# Antibody substitutions against a cupin barrel domain

Target, a Cupin 2 conserved barrel domain-containing protein: MITHHFSDGLYAKEAAFAAGTAILKHTHEFSHLSILAKGKVAVLRGAEIDIVDAPACIEIKAGLTHGVKAITDCVWFCIHATDETDPSKVDDVLIGV

Starting antibody Fv: VH: QVQLVQSGAEVKKPGSSVKVSCKASGYTSTSYLTHWVRQAPGQGLEWIGYIINVEGYTEYNQKFKDKATITADESTNTAYMELSSLRSEDTAVYYCARGGTIIAYWGQGTLVTVSS VL: DIQMTQSPSTLSASVGDRVTITCSASSSISYLHWYQQKPGKAPKLLIYTSSNLESGVPARFSGSGSGTEFTLTISSLQPDDFATYYCHQDYSSPSTFGQGTKVEVK

Folding the sequences together gives this model.
């Protein structure tokens, strides 16, 4: 389940993830913050990993963070600066085509 | 300075099992993935699966889920892979490798030969 | 599963040649990695995330590509470069390797 949150130039994408699923599969063009609200994740940074327990604020650094995997059931918020407010278009802006 | 040292070569009969060890030294982090990769004679590389050392979480290539069991002993910095119900087709060099998604450090490989 | 197909499977070349190896993914991926393997040795990481040289890798190696098409280039082949090269994707489970490209003496 995905919930979109918008406020004056800010966007938060809230999603629940089952254990063993990928929360983030790609490097992003721009660094951003994410919040792990519930659960435990492995943050994959190329040849290294970090295990992170909720609650946590995690910086997803452009070009450095290669993925995030849910170790347990998780609730994750991905936070971006954008003026886009249309839920059907916002993912296109964040991926950077 | 990370080094992965694997157990020695094994010669096994069909139907038996083998357990390969992979001991790591040269600490740079407390959390890592240990991957297992095989290479049959004259063939390419095949990913078997990994274990997250601290959590014991495993992920397997579906092809190998009934063949391989990956475990770890964090107290000795050693990962293991057990292969069951060995067949001649399981003859290969088996590598352990360490990292995250990018596999940066490789063991020397363990030759497992299955012959009657 | 994402299949990785390398081309060519075998490439005959001379010292000084420019060598290009391609890797095609069966579906779009954001990046991949390249490994070099010599007979009797473990693979060695050359390039990660499509274009970044691993520490200690000579500058004659470069990588590029996106989506489904990626290349590894050796700008001027050296005697030490005769080896088998593998691409590797870790974007989707199971992670998969290309079948390999053997670069051999012409």
């Amino acid at each position: 389940m995905i919930t979109h949150h918008f406020s004056d130039g800010l966007y938060a994408k809230e999603a629940a993830f089952a254990a063993g699923t990928a929360i983030l599969k790609h490097t992003h063009e721009f660094s951003h913050l994410s919040i792990l609200a519930k659960g435990k994740v492995a943050v994959l940074r190329g040849a290294e990993i970090d295990i992170v327990d909720a609650p946590a604020c995690i910086e997803i650094k452009a070009g450095l963070t290669h993925g995030v995997k849910a170790i347990t059931d998780c609730v994750w918020f991905c936070i971006h600066a954008t003026d886009e407010t249309d839920p059907s278009k916002v993912d296109d802006v964040l991926i950077g085509v | 300075q990370v080094q992965l040292v694997q157990s020695g070569a094994e010669v096994k009969k069909p139907g038996s099992s083998v357990k390969v060890s992979c001991k790591a030294s040269g600490y740079t982090s407390t959390s890592y993935l240990t991957h297992w990769v095989r290479q049959a004679p004259g063939q390419g590389l095949e990913w078997i699966g990994y274990i997250i050392n601290v959590e014991g979480y495993t992920e397997y290539n579906q092809k190998f889920k009934d063949k391989a069991t990956i475990t770890a002993d964090e107290s000795t910095n050693t990962a293991y892979m057990e292969l069951s119900s060995l067949r001649s087709e399981d003859t290969a060099v088996y590598y352990c490798a360490r990292g995250g998604t990018i596999i940066a450090y490789w063991g020397q490989g363990t030759l497992v030969t299955v012959s009657s | 599963d994402i299949q990785m197909t390398q081309s060519p499977s075998t490439l005959s070349a001379s010292v000084g040649d420019r060598v290009t190896i391609t890797c095609s993914a069966s579906s779009s991926i954001s990046y991949l990695h390249w490994y070099q393997q010599k007979p009797g040795k473990a693979p060695k990481l050359l390039i990660y995330t499509s274009s970044n040289l691993e520490s200690g890798v000579p500058a004659r190696f470069s990588g590029s590509g996106s989506g489904t098409e990626f290349t590894l280039t050796i700008s001027s082949l050296q005697p030490d470069d005769f080896a088998t090269y593998y691409c590797h994707q870790d974007y989707s489970s199971p992670s998969t390797f290309g079948q390999g490209t053997k670069v051999e003496v012409k």

The site comprised target strand residues such as K40, L44, E48, I49, I51, H66 and K69, and loop residues including H26, G46, A47 and I71. All three heavy-chain CDR loops and light-chain CDRs L1 and L3 touched it initially. Antibody numbering is sequential along each chain. Every structure and effect on binding described here was computed, not measured.

## 1. Heavy-chain S29G and light-chain Y91W

Heavy-chain S29G with light-chain Y91W was predicted to be deleterious. In CDR-H1, S29 had only grazed target E48, whereas Y91 in CDR-L3 had rested against target H26 and hydrogen-bonded to it. Tryptophan is bulkier and lacks the hydroxyl, and glycine loosens a backbone, but the complex could not be modelled reliably and either could be responsible.

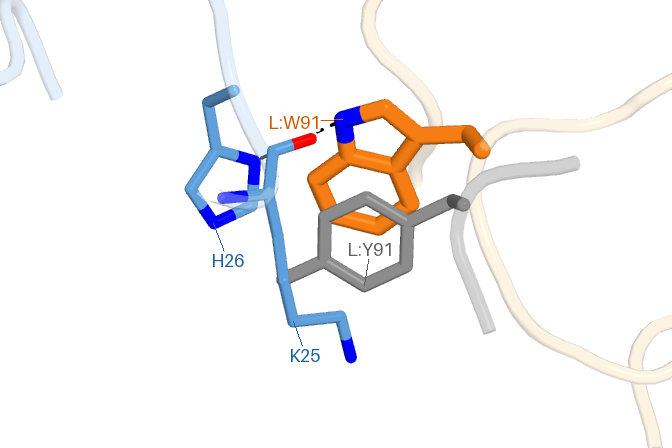
Light-chain Y91W beside target K25 and H26, with the old side chain gray, the new one orange and target residues blue. Each close-up shows one of several predicted models, with close polar atoms joined by dashes; a bond that most other predictions lack is treated as absent in the text.

## 2. Heavy-chain T28Y/S31I and light-chain S30V/Y31I

Heavy-chain T28Y/S31I with light-chain S30V/Y31I gave a far poorer predicted binder than the starting design. In CDR-H1, T28 had brushed target E48 and S31 had touched I49; in CDR-L1, S30 and Y31 had met target H26 and H66, respectively. Both loops became more hydrophobic, but no dependable binding geometry emerged to show which change mattered.

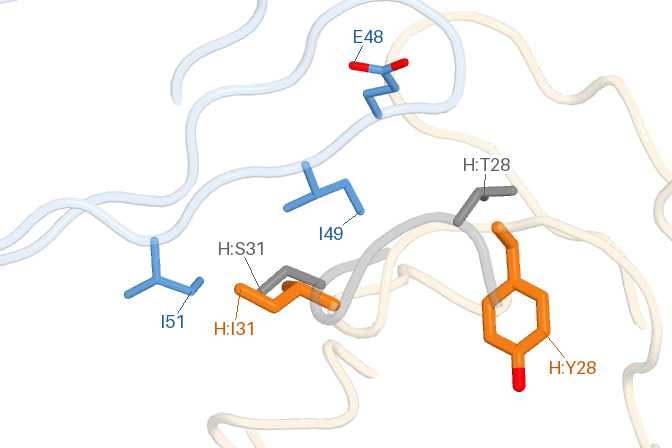
Heavy-chain T28Y/S31I near target E48, I49 and I51.

## 3. Heavy-chain I102Y

Heavy-chain I102Y in CDR-H3 was computed to be favorable and became the best design so far. Isoleucine had touched target G46 and H66, with a backbone hydrogen bond to G46. Tyrosine gave up that bond and lay across G46 and A47, whose small size probably lets a flat ring approach closely. Heavy-chain Y50 gained contact with target K69, and I52 and Y57 with target I71, while light-chain Y91 lost its packing against target H26.

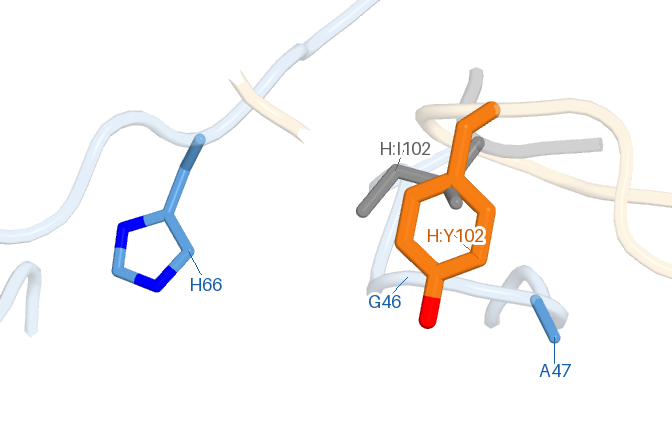
Heavy-chain I102Y with target G46, A47 and H66.

## 4. Heavy-chain Y50H

Heavy-chain Y50H in CDR-H2 was predicted to be neutral and was not kept. Histidine lay against target K69 as tyrosine had, suggesting that either ring could serve.

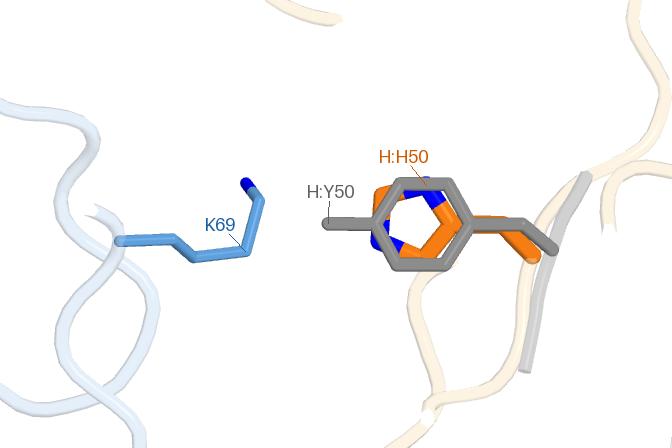
Heavy-chain Y50H beside target K69.

## 5. Heavy-chain S31A

With heavy-chain S31A, predicted affinity was essentially unchanged, and serine stayed. Alanine preserved the contacts with target I49 and I51, so the hydroxyl seemed dispensable beside these nonpolar residues. Heavy-chain I52 lost contact with target I71 at no evident cost.

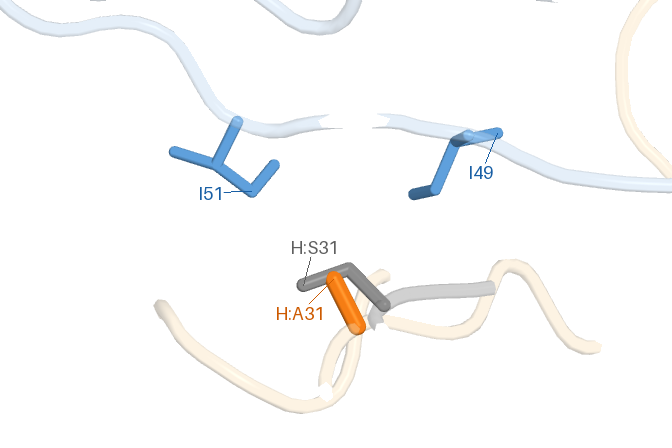
Heavy-chain S31A beside target I49 and I51.

## 6. Heavy-chain S31K/Y57F/A104D and light-chain S30I

Heavy-chain S31K/Y57F/A104D with light-chain S30I outperformed the best design so far in silico, and all four were carried forward. The antibody settled differently: K31 traded serine's packing for a backbone hydrogen bond to target I49, which needs no lysine charge. In CDR-H2, F57 kept target I71 and added G20, nonpolar partners suited to its ring. D104 in CDR-H3 still touched target A47, and light-chain I30 met target H26, where serine had by then only skimmed K25.

Heavy-chain Y32 gained contact with target A47 and E48, including a hydrogen bond to E48, while heavy-chain G100 and T101 each lost a hydrogen bond to the target backbone. No single substitution could be credited.

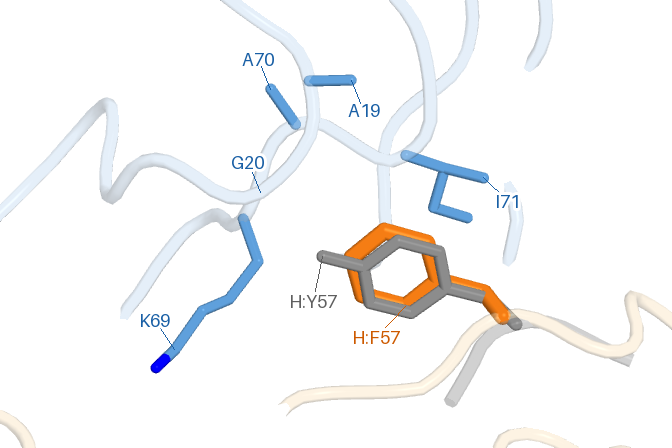
Heavy-chain Y57F among target A19, G20, K69, A70 and I71.

## 7. Heavy-chain Y32W

Predicted affinity was lower with heavy-chain Y32W in CDR-H1, which was dropped. Tyrosine had covered target A47 and E48 and hydrogen-bonded to E48; tryptophan only grazed A47 and I49. The larger ring apparently could not reproduce that fit, and a new hydrogen bond from light-chain Y31 to target T27 did not compensate.

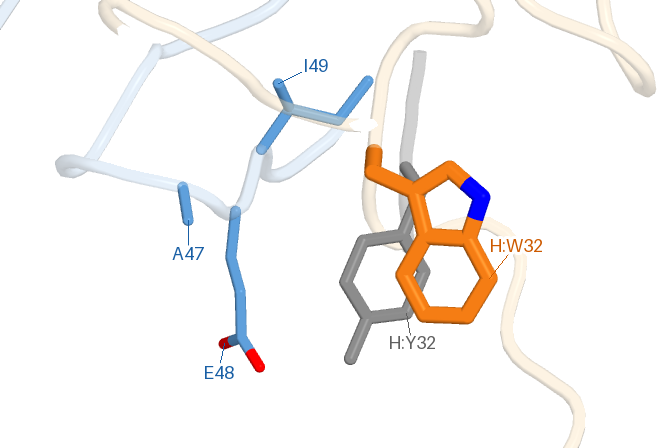
Heavy-chain Y32W near target A47, E48 and I49.

## 8. Heavy-chain Y32F/D104A

Heavy-chain Y32F/D104A underperformed in silico and was set aside. Phenylalanine, lacking the hydroxyl, lost both the hydrogen bond to target E48 and the packing against A47 and E48, although heavy-chain Y27 picked up a bond to E48. Heavy-chain A104 and Y102 also drew away from target A47. The result fitted a preference for tyrosine at 32, though the reversion at 104 may have contributed.

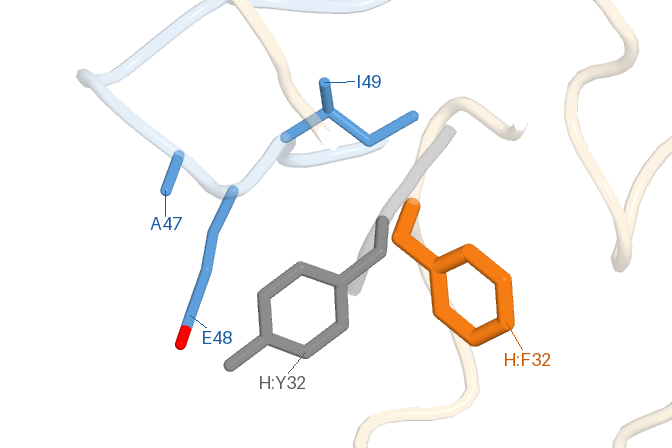
Heavy-chain Y32F near target A47, E48 and I49.

## 9. Heavy-chain Y102A

Heavy-chain Y102A was computed to be unfavorable, so tyrosine remained. Alanine restored the backbone hydrogen bond to target G46 but no longer covered G46 and A47. Isoleucine had also made that bond and fared worse than tyrosine, suggesting that the ring's coverage was worth more.

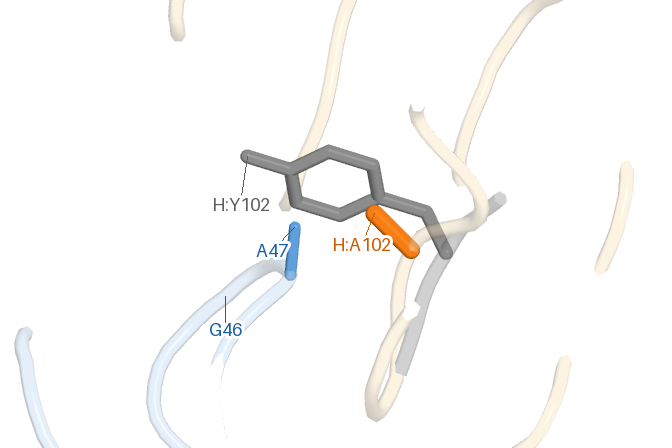
Heavy-chain Y102A beside target G46 and A47.

## 10. Heavy-chain E59D/G99R

Heavy-chain E59D/G99R was predicted to be strongly deleterious and was discarded. E59 in CDR-H2 had formed a salt bridge with target K69, and G99 in CDR-H3 had sat just within reach of target A47. Aspartate might be too short for the bridge, or arginine too large for the space; the complex was too uncertain to tell.

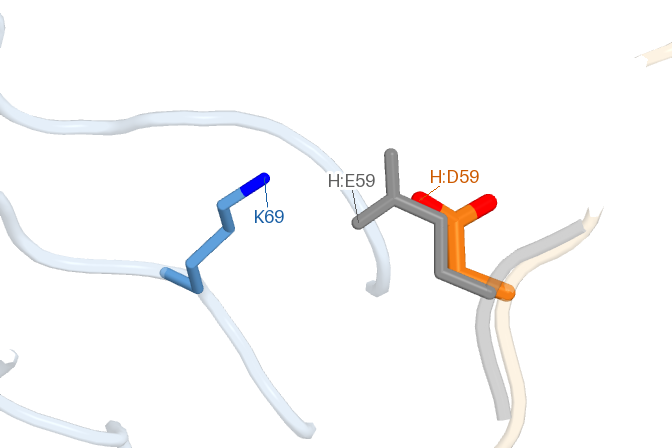
Heavy-chain E59D beside target K69, with the variant overlaid on the earlier design's pose.

## 11. Heavy-chain L33M/G100A

Heavy-chain L33M/G100A was a better predicted binder and became the best design so far. In CDR-H1, leucine had touched only target I49, whereas the longer, flexible methionine also reached L44 and K69. In CDR-H3, alanine kept glycine's backbone hydrogen bond to target A47 and added contact with L44, A47 and E48. Together they probably filled space around L44, although heavy-chain T101 lost its own contact there. Neither was tried alone.

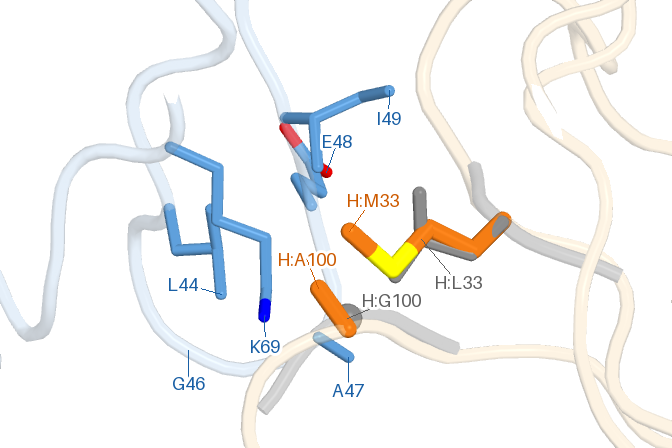
Heavy-chain L33M/G100A with target L44, G46, A47, E48, I49 and K69.

## 12. Heavy-chain Y32R/E55Q/A100L/Y102W

Predicted affinity was much lower with heavy-chain Y32R/E55Q/A100L/Y102W, and none was kept. The antibody moved on the target. R32 lost the hold on target A47 and E48, and uncharged Q55 in CDR-H2 lost the salt bridge to target K40. L100 touched target L44 and I49 but gave up the backbone bond to A47, while W102 left target G46 and A47 for L24. The larger side chains may have displaced CDR-H3, but the four effects could not be separated.

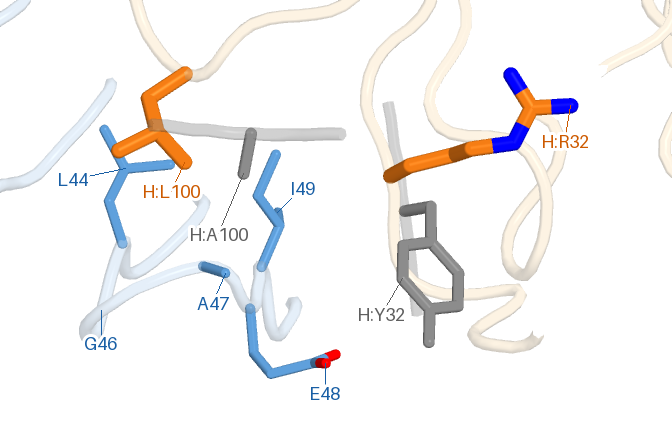
Heavy-chain Y32R/A100L with target L44, G46, A47, E48 and I49.

## 13. Heavy-chain T34D/T101I and light-chain L32V/Y91L

Heavy-chain T34D/T101I with light-chain L32V/Y91L underperformed in silico and was not adopted. In CDR-H3, I101 kept the backbone bond to target G46 and gained L44, but lost threonine's second hydrogen bond to G46 and its contact with H66. Light-chain L91 met target L24 instead of K25, and heavy-chain Y32 lost its bond to target E48. Heavy-chain 34 and light-chain 32 had no lasting target contact before or after, though they might have altered loop support. The lost hydrogen bonds were one plausible cause.

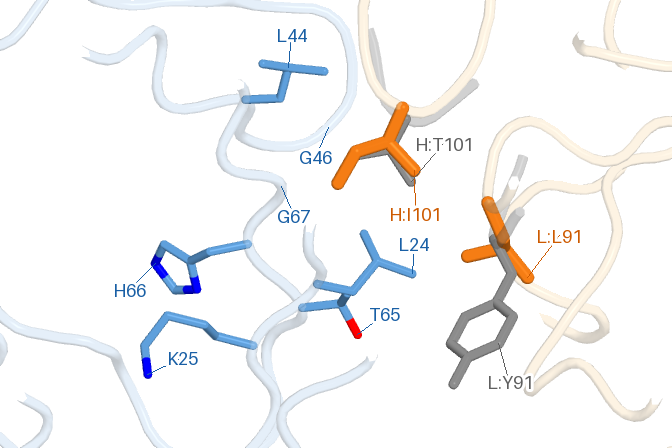
Heavy-chain T101I and light-chain Y91L with target L24, K25, L44, G46, T65, H66 and G67.

## 14. Light-chain D90A

Light-chain D90A in CDR-L3 was predicted to be neutral and was not retained. Neither residue consistently touched the target, which probably explained why removing the charge mattered little. Heavy-chain Y50 lost contact with target K69 without apparent penalty.

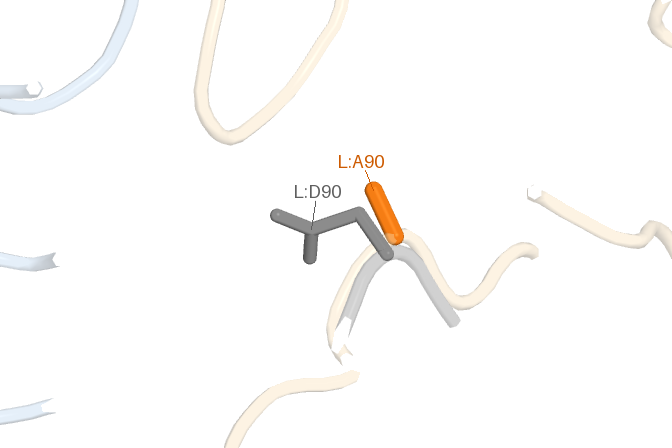
Light-chain D90A, with no target residue close enough to draw.

## 15. Light-chain N52K/D90A

Light-chain N52K/D90A left predicted affinity about the same and was not kept. Position 52 in CDR-L2, like 90, stayed off the interface, so the added positive charge had no steady target partner. Heavy-chain T101 gained a hydrogen bond to target H66, while heavy-chain Y50 again lost target K69.

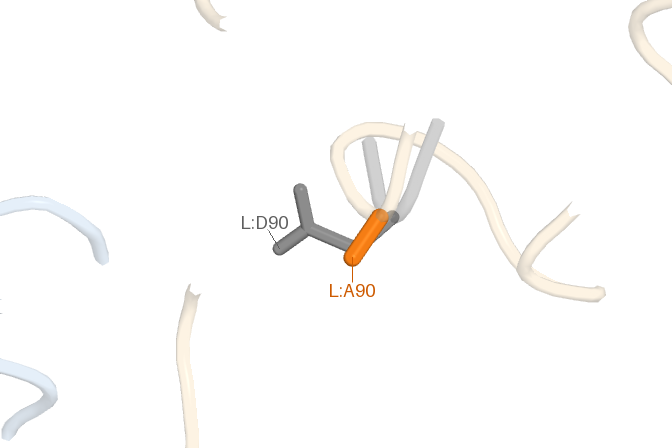
Light-chain D90A, with no target residue near enough to show.

## The final design and the target's preferences

Design 11 was the best overall: VH: QVQLVQSGAEVKKPGSSVKVSCKASGYTSTKYMTHWVRQAPGQGLEWIGYIINVEGFTEYNQKFKDKATITADESTNTAYMELSSLRSEDTAVYYCARGATYIDYWGQGTLVTVSS VL: DIQMTQSPSTLSASVGDRVTITCSASSSIIYLHWYQQKPGKAPKLLIYTSSNLESGVPARFSGSGSGTEFTLTISSLQPDDFATYYCHQDYSSPSTFGQGTKVEVK

It carried heavy-chain S31K/L33M/Y57F/G100A/I102Y/A104D and light-chain S30I. Its predicted binding was far better than that of the start, with moderate confidence in the modelled interface.

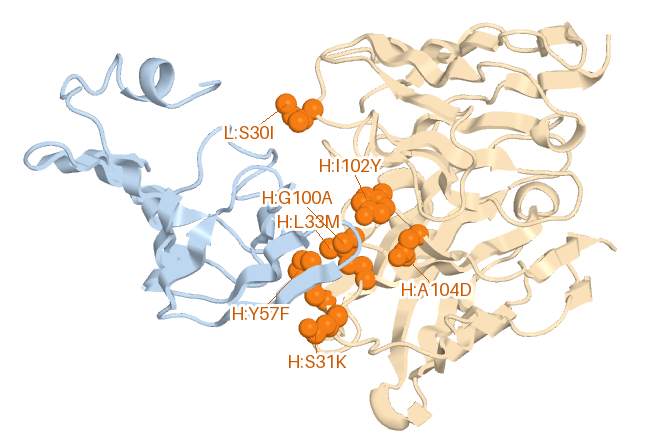
The final complex, with the target pale blue, the antibody pale orange and side chains that differ from the start as orange spheres.

The predictions favored close coverage of the target's L44–I49 stretch. The clearest preferences were heavy-chain Y102 over target G46 and A47, and heavy-chain Y32 hydrogen-bonding to target E48. With evidence only from combined substitutions, they also favored heavy-chain M33 and a small A100 around target L44, a hydroxyl-bearing T101 at target G46, and F57 against target G20 and I71. Heavy-chain E55 and E59 supplied acidic partners for target K40 and K69, while light-chain I30, Y31 and Y91 met target H26, H66 and K25, respectively.

The predictions argued against replacing heavy-chain Y32 or stripping the ring from heavy-chain 102. Less specifically, they disfavored combinations that put bulky residues at heavy-chain 99 or 100 while altering those glutamates, and those that replaced light-chain Y31 or Y91.